Varying an antibody against an HMA domain-containing protein

The target, an HMA domain-containing protein from Hyphomicrobiales: MRTYKVTGMTCDGCETAVSRAIRQRPGEDTSVEADAGKSEVRVSESADPQIVVFAIDSAGYAVESVSD

The starting binder, an antibody Fv: VH: QVQLVQSGAEVKKPGSSVKVSCKASGGNFSGYITNWVRQAPGQGLEWMGGIVPLFDLTNYAQKFQGRVTITADKSTSTAYMELSSLRSEDTAVYYCARVIHDEDEPIPALAVWGQGTTVTVSS VL: QSVLTQPPSASGTPGQRVTISCSGSSSDDGFRGFNWYQQLPGTAPKLLIYDNDKRLSGVPDRFSGSKSGTSASLAISGLQSEDEADYYCAAVDDILLVWVFGGGIKLTVL

Backbone model:
């Protein structure tokens, strides 16, 4: 799982945006888990970070860091 | 408040390149995408691409793939858009824009815009 | 690619209500909420409405947005002469992760 630390995360908006973007990509076996208490979204490492970051940003959030 | 300030107007010849800058202040530059949108005279708005400065990750509209290069300098909080092989139809106002997060709510829209940079391509 | 379609023009008289439309693909659930921009001549676009019906702080409450199916509407009540401008709808295409703008609609206040 890759961890995206997200500025200003509420309980479900960021997870929804990432999940929608990932589902549009065929061949991806992925999971998305949000933790608003930690301001984190955990995404399968198979997911392209560009897709994840653009999905987060277009929903009005900012990525602060990415860690494995 | 977040502000985006762009470089000045440019006049270019066909076949040349232009590089427009967008300096951000008052916000998180690295974690937000700087988007580039252009508008030809009398025409609508057209998204060109964007960059996440923190990761140097870019996404380009299909129409501009191969001609546009978007870069960022985190030390100066400045994004750049370079358009090559200029043609007369590239004459337009070029904007940078980004989303913002209002204090308690994300705003999933391009809420902050630069003032625009006019690029004129003529022989 | 996803497309947002707007009529090229609309008109209204002062004090009336006008509705400006925007249509996406009927089978495309790939768009998130619709946004609306006002553009006065010689200026950058100004965000009015985001996420279909949410008004940005400072925007007069006579501007309202709605969505029905794959179509979006911007309503302007109590139309004023300063409302004469170009209006754009916009959304993110979730497949390409790009911003898509409608072609714009010129509103004339008579």
């Amino acid at each position: 799982m890759r961890t995206y630390k997200v500025t200003g995360m509420t309980c479900d908006g960021c997870e929804t945006a990432v999940s929608r973007a990932i589902r549009q990509r065929p061949g991806e076996d992925t999971s998305v888990e949000a933790d608003a208490g930690k301001s984190e979204v955990r995404v399968s490492e198979s997911a392209d970070p560009q897709i994840v970051v653009f999905a987060i940003d277009s929903a009005g959030y900012a990525v602060e860091s990415v860690s494995d | 408040q977040v502000q985006l300030v762009q470089s000045g107007a440019e006049v270019k010849k066909p076949g040349s390149s232009v590089k427009v800058s967008c300096k951000a202040s008052g916000g998180n530059f690295s974690g937000y995408i700087t988007n580039w949108v252009r508008q030809a005279p009398g025409q609508g708005l057209e998204w060109m691409g964007g960059i996440v400065p923190l990761f140097d990750l870019t996404n380009y509209a299909q129409k501009f793939q191969g001609r546009v290069t978007i870069t960022a300098d985190k030390s100066t909080s400045t994004a750049y858009m370079e358009l090559s092989s200029l043609r007369s139809e590239d004459t337009a106002v070029y904007y940078c824009a980004r989303v913002i997060h209002d204090e308690d709510e994300p705003i999933p829209a391009l809420a902050v815009w630069g003032q625009g940079t006019t690029v004129t391509v003529s022989s | 690619q996803s497309v947002l379609t707007q009529p090229p023009s609309a008109s209204g008289t002062p004090g009336q209500r006008v509705t400006i439309s925007c249509s996406g693909s009927s089978s495309d659930d790939g768009f998130r909420g619709f946004n609306w921009y006002q553009q006065l001549p010689g200026t950058a676009p100004k965000l009015l409405i985001y996420d279909n019906d949410k008004r940005l702080s400072g925007v007069p409450d006579r501007f309202s947005g709605s969505k029905s199916g794959t179509s979006a509407s911007l309503a302007i009540s109590g139309l004023q002469s300063e409302d004469e401008a170009d209006y754009y709808c916009a959304a993110v295409d979730d497949i390409l992760l790009v911003w898509v703008f409608g072609g714009g609609i010129k509103l004339t206040v008579l």

The site includes helical stretches of the target around Arg20 and from Pro49 to Ala59, a loop at Gly60 and Tyr61, and a strand from Ala62 to Val66. It mixes hydrophobic side chains, such as Val53 and Phe54, with charged ones, such as Asp57 and Glu64.

Binder residues are marked heavy-chain or light-chain and numbered sequentially along each chain, without an antibody numbering scheme. Every structure and binding outcome here is computed rather than measured. Each trial is compared with the current lead, initially the starting binder.

Is heavy-chain V52F a favourable mutation? Yes, it is predicted to be favourable. In CDR-H2, valine lies against target Val53 and Phe54, whereas phenylalanine lies against Val53 and Val63. The larger ring plausibly bridges the hydrophobic surfaces of helix and strand, while light-chain Val92 and Trp99 take up contact with target Phe54. This variant becomes the current lead.

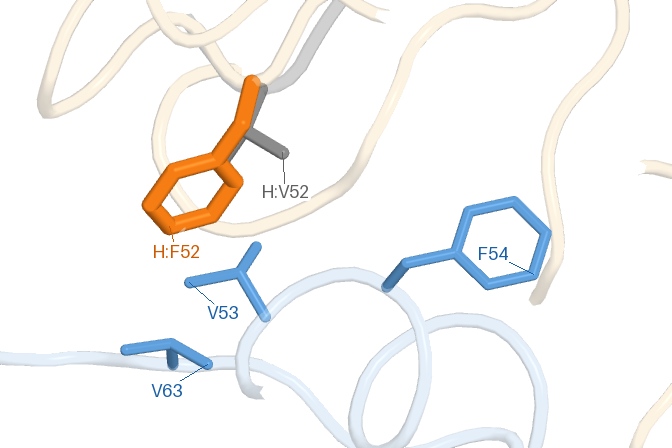
Heavy-chain V52F, with the old side chain in gray, the new one in orange, and target Val53, Phe54 and Val63 in blue. Throughout, dashed lines are the polar contacts of just the one model drawn; only those that persist from model to model count as bonds in the text.

Does the variant with heavy-chain L54R and I107V bind more tightly than the current lead? No, it is predicted to bind about as tightly. Where leucine only grazes the strand, the CDR-H2 arginine forms a salt bridge with target Glu64 and a hydrogen bond to the Val63 backbone. Heavy-chain position 107 stays peripheral. The new polar contacts may only repay the cost of shedding water, and neither mutation is kept.

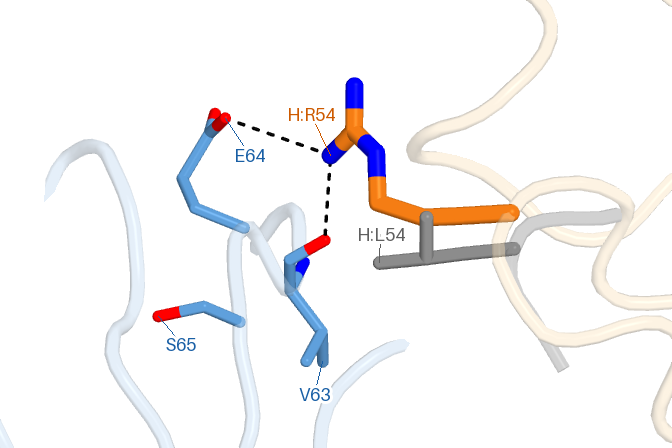
Heavy-chain L54R beside target Val63, Glu64 and Ser65.

What do heavy-chain G31K and light-chain L97M do to binding? They leave predicted binding essentially unchanged. In CDR-H1, lysine trades glycine's backbone hydrogen bond with target Val63 for a salt bridge to Glu64. In CDR-L3, the flexible methionine retains leucine's contacts with target Ile51 and Phe54 and also reaches Ala21 and Ala55. Gains and losses may cancel, and the current lead stands.

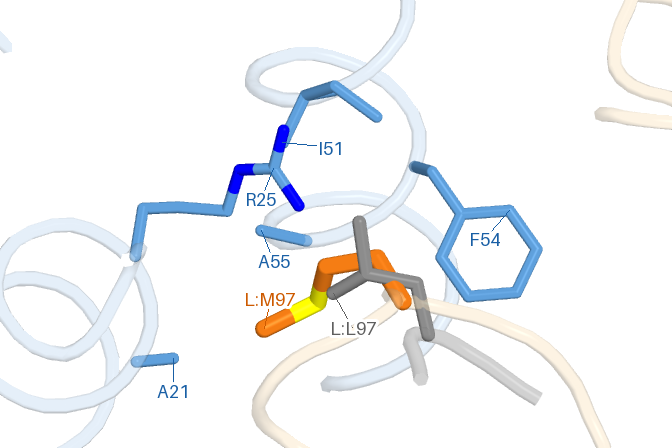
Light-chain L97M among target Ala21, Ile51, Phe54 and Ala55.

Is heavy-chain P108Y with light-chain R32M an improvement? No, it is a large step backward in predicted binding, and is dropped. The CDR-H3 tyrosine touches target Ala59, as proline does. The CDR-L1 methionine meets target Ser58 without arginine's hydrogen bond, and light-chain Trp99 loses contact with target Phe54 and Ser58. Removing a positive charge near target Arg20 does not rescue the pair. Replacing a rigid proline with a bulky ring may disturb the neighbouring loops, but either mutation could be responsible.

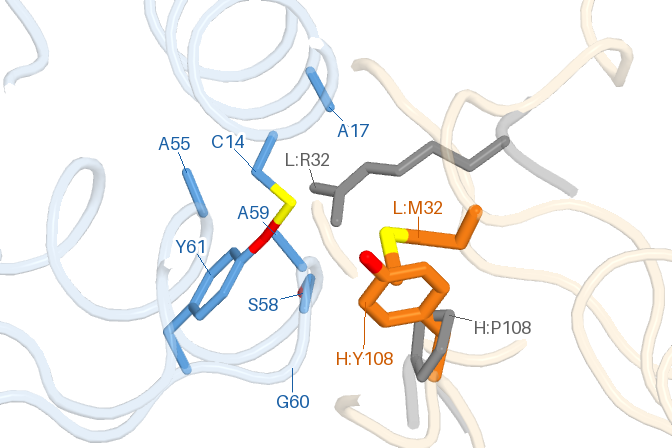
Light-chain R32M and heavy-chain P108Y near target Ala17, Ser58, Ala59 and Gly60.

Could you say whether heavy-chain F55L with light-chain V92A is favourable? Yes, the prediction is favourable. The CDR-H2 leucine still meets target Val66, and the CDR-L3 alanine still meets target Phe54. Nearby, heavy-chain Leu54 gains contact with target Ser65, heavy-chain Leu57 with target Gln50, and light-chain Asp94 with target Ala21. Smaller side chains may let the loops settle closer, though neither mutation can be credited alone. Both join the current lead.

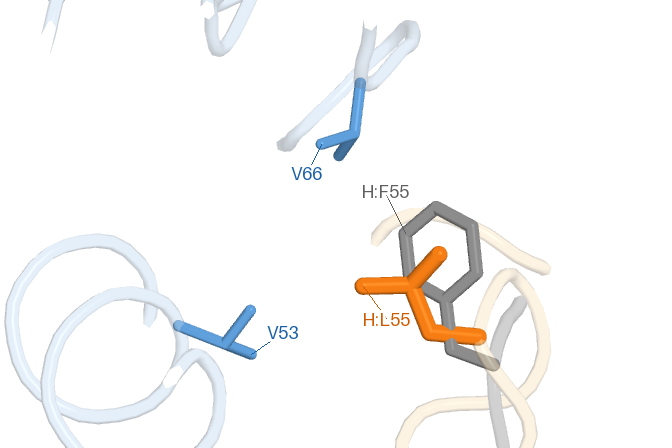
Heavy-chain F55L beside target Val53 and Val66.

Do light-chain V98A and W99R make the antibody bind more tightly? No, modelled binding is about as tight as before. Light-chain position 98 only brushes target Phe54 with either side chain. Tryptophan rests against target Phe54 and Ser58, while arginine keeps Ser58 and forms a salt bridge with Asp57. A charge pair seems to substitute for aromatic contact, and neither mutation is adopted.

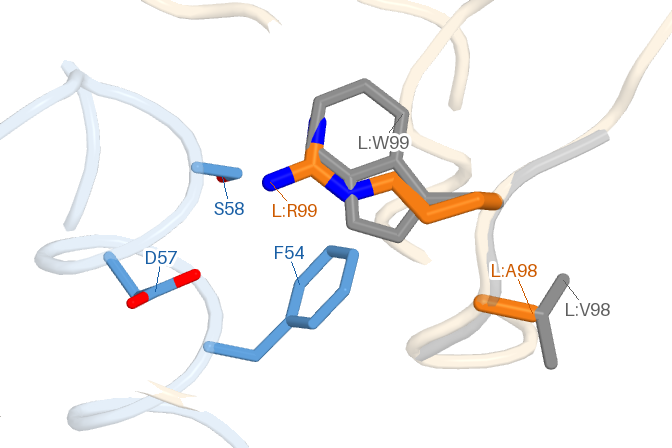
Light-chain W99R and V98A with target Phe54, Asp57 and Ser58.

How do light-chain D94A and I95Y affect binding? They leave it much the same in the prediction. Alanine gives up aspartate's salt bridge to target Arg20 and its contacts with Ala21 and Phe54. Tyrosine engages target Gln24 and Arg25 more fully than isoleucine, perhaps compensating. Both positions keep their backbone hydrogen bonds to target Arg25, which need no particular side chain. The current lead stays.

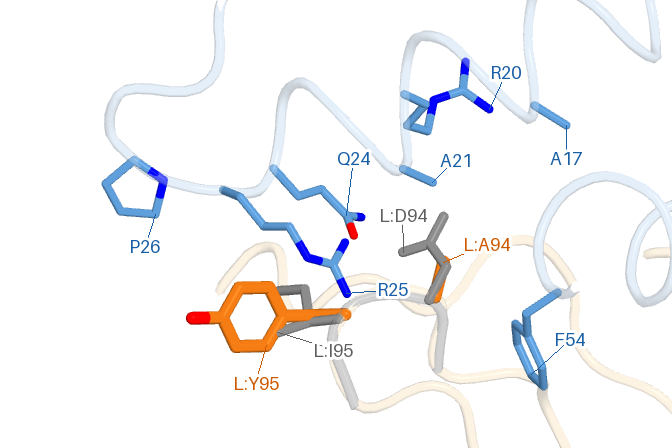
Light-chain D94A and I95Y near target Arg20, Ala21, Gln24 and Arg25.

Are heavy-chain I100V and I107L an improvement? No, the variant is predicted to be on par, and is set aside. These CDR-H3 positions only skim the surface around target Gly60, before and after, so conservative swaps probably have little to alter. A new hydrogen bond from heavy-chain His101 to the target Gly8 backbone brings no evident benefit.

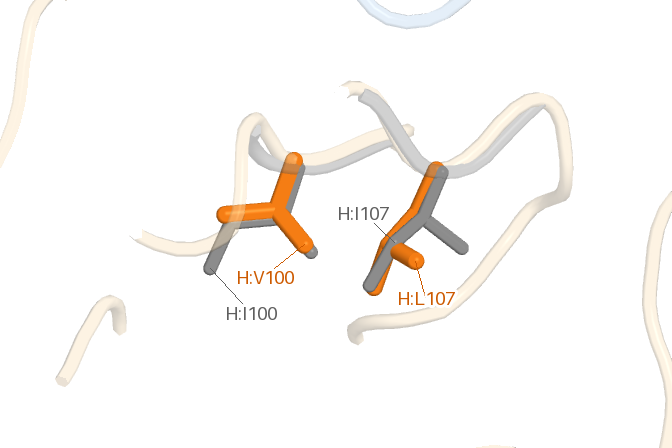
Heavy-chain I107L and I100V, with no target residue close enough to draw.

Would you call heavy-chain G31I with A109V favourable? No, it is predicted to be unfavourable. Isoleucine lies along target Ala62, Val63 and Glu64 but lacks glycine's backbone hydrogen bond, and valine loses alanine's faint touch on target Ser58. The earlier lysine variant lacks the same bond without a net penalty, so that loss is an incomplete explanation. The branched side chains may shift CDR-H1, since heavy-chain Ile33 loses its contact with target Val53 and its backbone bond to Asp57. Blame cannot be divided, and both mutations are dropped.

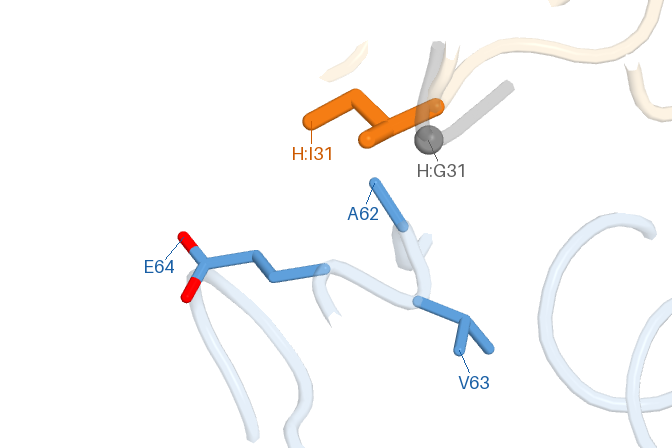
Heavy-chain G31I beside target Ala62, Val63 and Glu64.

Does the heavy-chain N28S variant bind more tightly? No, it is expected to bind about as tightly. The CDR-H1 asparagine scarcely reaches target Ala62 and Val63, and the shorter serine makes no lasting contact. This edge position appears to contribute little, and the current lead is retained.

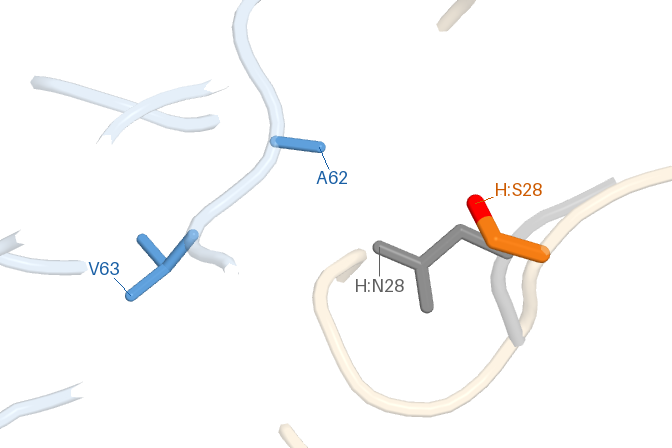
Heavy-chain N28S near target Ala62 and Val63.

What happens to binding with heavy-chain F52V and light-chain D94Y? The pair impairs predicted binding and is not kept. Valine holds on to target Val53 but no longer reaches Val63. Tyrosine forfeits the salt bridge to target Arg20 and hydrogen-bonds to Ser58, while light-chain Arg32 loses its own bond there. The result fits the first trial's preference for phenylalanine, although the tyrosine may also contribute.

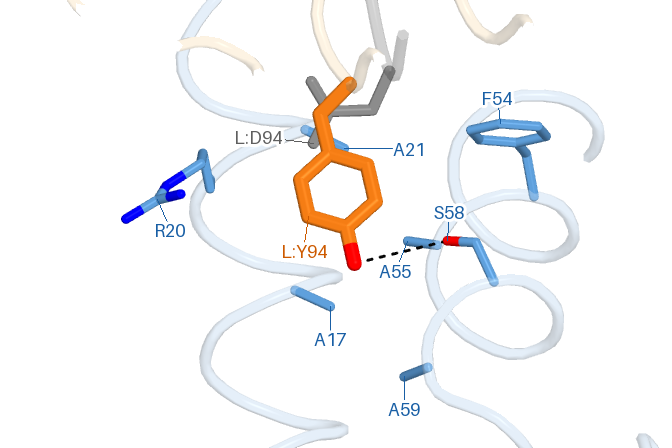
Light-chain D94Y among target Arg20, Ala21, Phe54 and Ser58.

Is heavy-chain I100Q an improvement over the current lead? No, its computed binding is on par. Glutamine, like isoleucine, only grazes target Gly60, and no other contact changes. Hydrophobicity seems to matter little this far from the interface, and isoleucine stays.

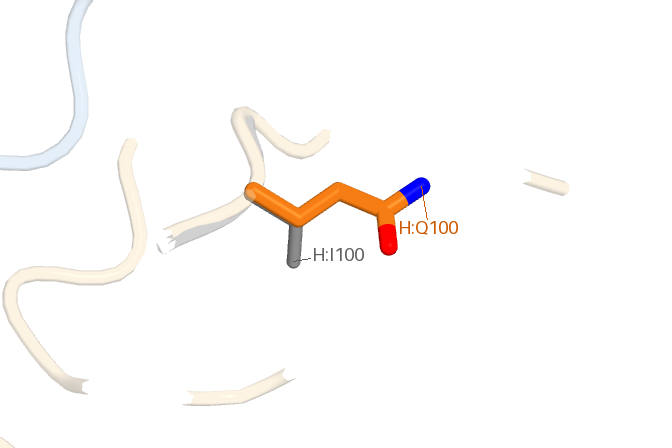
Heavy-chain I100Q, with no target residue near enough to show.

Is heavy-chain I33F favourable for binding? It is predicted to be neutral, neither favourable nor harmful. Phenylalanine preserves isoleucine's contacts with target Val53, Phe54 and Asp57, including the backbone bond to Asp57, so either hydrophobic side chain seems to fit. Light-chain Arg32 loses its hydrogen bond to target Ser58 here too, suggesting that this loss alone does not explain the earlier setbacks. The mutation is not carried forward.

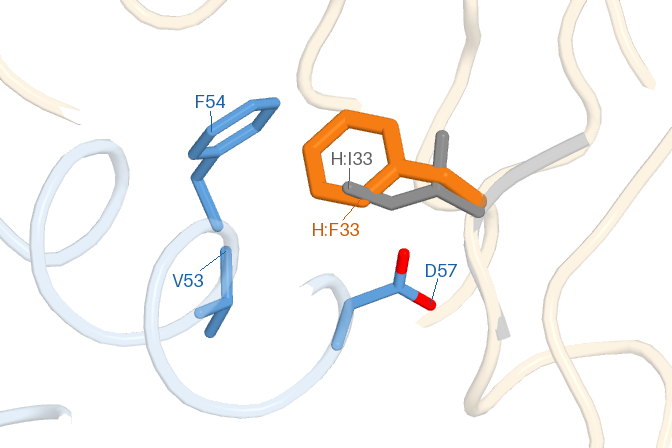
Heavy-chain I33F with target Val53, Phe54 and Asp57.

Does heavy-chain Y32F with light-chain V98T give tighter binding? No, predicted binding is about as tight. The CDR-H1 ring, now without its hydroxyl, keeps target Ala62 and adds Tyr61. Threonine, like valine, hardly meets target Phe54, and light-chain Asp94 and Trp99 lose contact with that residue. These shifts may offset each other, and the current lead remains.

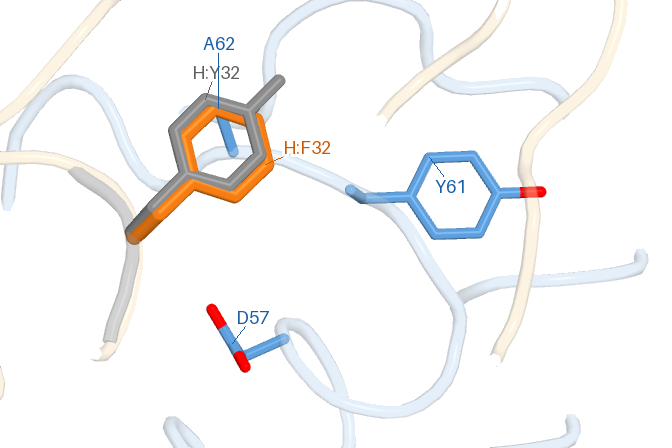
Heavy-chain Y32F near target Asp57, Tyr61 and Ala62.

What does heavy-chain Y32L do to binding? It leaves modelled binding about the same. Leucine takes over tyrosine's contact with target Ala62, which suggests that this small nonpolar patch needs no aromatic partner. The current lead keeps its tyrosine.

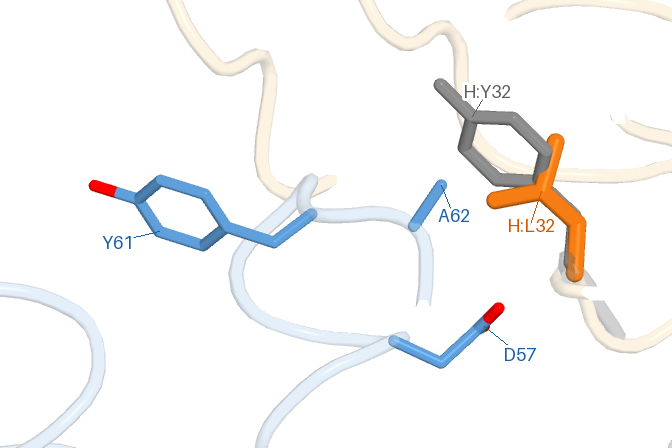
Heavy-chain Y32L beside target Asp57, Tyr61 and Ala62.

Is the heavy-chain Y32G variant an improvement? No, it is predicted to be on par, and is not adopted. Glycine gives up the contact with target Ala62 and only brushes Asp57, while heavy-chain Asn28 comes against target Ala62. The tyrosine side chain seems dispensable, perhaps because a neighbour can cover for it.

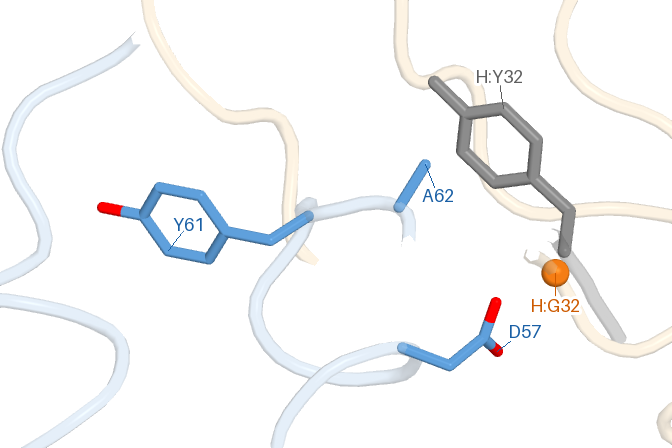
Heavy-chain Y32G with target Asp57, Tyr61 and Ala62.

Could you say whether heavy-chain H101R is favourable? The prediction is neutral. Both side chains touch target Gly8 from CDR-H3, and arginine adds a hydrogen bond to its backbone. Ordering such a long side chain may cost about what the bond returns, and histidine stays.

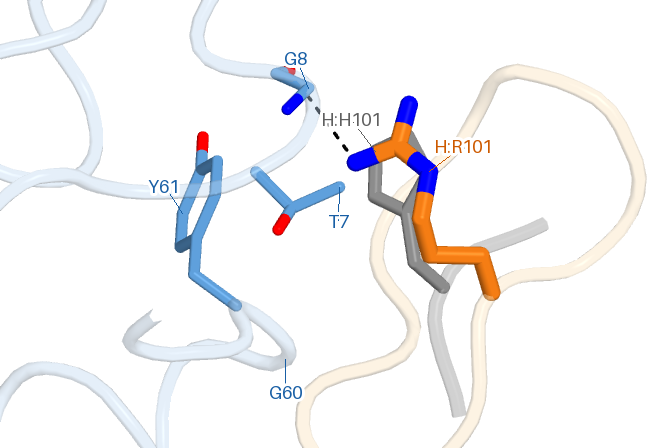
Heavy-chain H101R near target Thr7, Gly8, Gly60 and Tyr61.

The best design overall carries heavy-chain V52F and F55L with light-chain V92A. Its predicted binding is far better than that of the starting binder, and its interface is modelled with confidence.

Its sequence: VH: QVQLVQSGAEVKKPGSSVKVSCKASGGNFSGYITNWVRQAPGQGLEWMGGIFPLLDLTNYAQKFQGRVTITADKSTSTAYMELSSLRSEDTAVYYCARVIHDEDEPIPALAVWGQGTTVTVSS VL: QSVLTQPPSASGTPGQRVTISCSGSSSDDGFRGFNWYQQLPGTAPKLLIYDNDKRLSGVPDRFSGSKSGTSASLAISGLQSEDEADYYCAAADDILLVWVFGGGIKLTVL

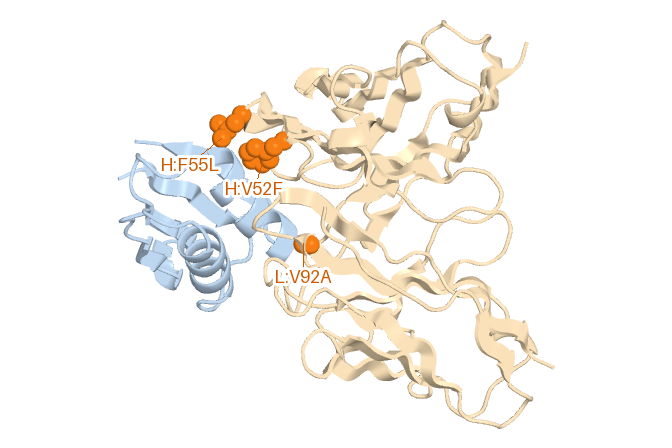
The whole final complex, with the target in pale blue, the binder in pale orange and the side chains that differ from the start as orange spheres.

What does this target want from a binder? The predictions favour well-fitted hydrophobic cover over its helix and strand. The clearest preference is for phenylalanine over valine at heavy-chain position 52, spanning target Val53 and Val63. The smaller heavy-chain Leu55 and light-chain Ala92 are favoured as a pair, against target Val66 and Phe54 respectively. Heavy-chain Ile33 and light-chain Leu97 also cover target Phe54, and each tolerates another hydrophobic side chain.

Around this core, backbone hydrogen bonds link heavy-chain Gly31, Ile33 and Thr58 to target Val63, Asp57 and Gln50 respectively, and the light-chain loops to target Arg20, Gln24 and Arg25. Variants with extra salt bridges to target Asp57 or Glu64 show no predicted gain, and heavy-chain positions 28, 32, 100 and 107 accept the substitutions tried.

The predictions argue most strongly against combining heavy-chain P108Y with light-chain R32M, so the cautious choice is to keep proline and arginine beside target Ser58 and Ala59. They also favour keeping heavy-chain positions 31 and 109 small over making both branched, and avoiding valine at heavy-chain position 52 together with tyrosine at light-chain position 94.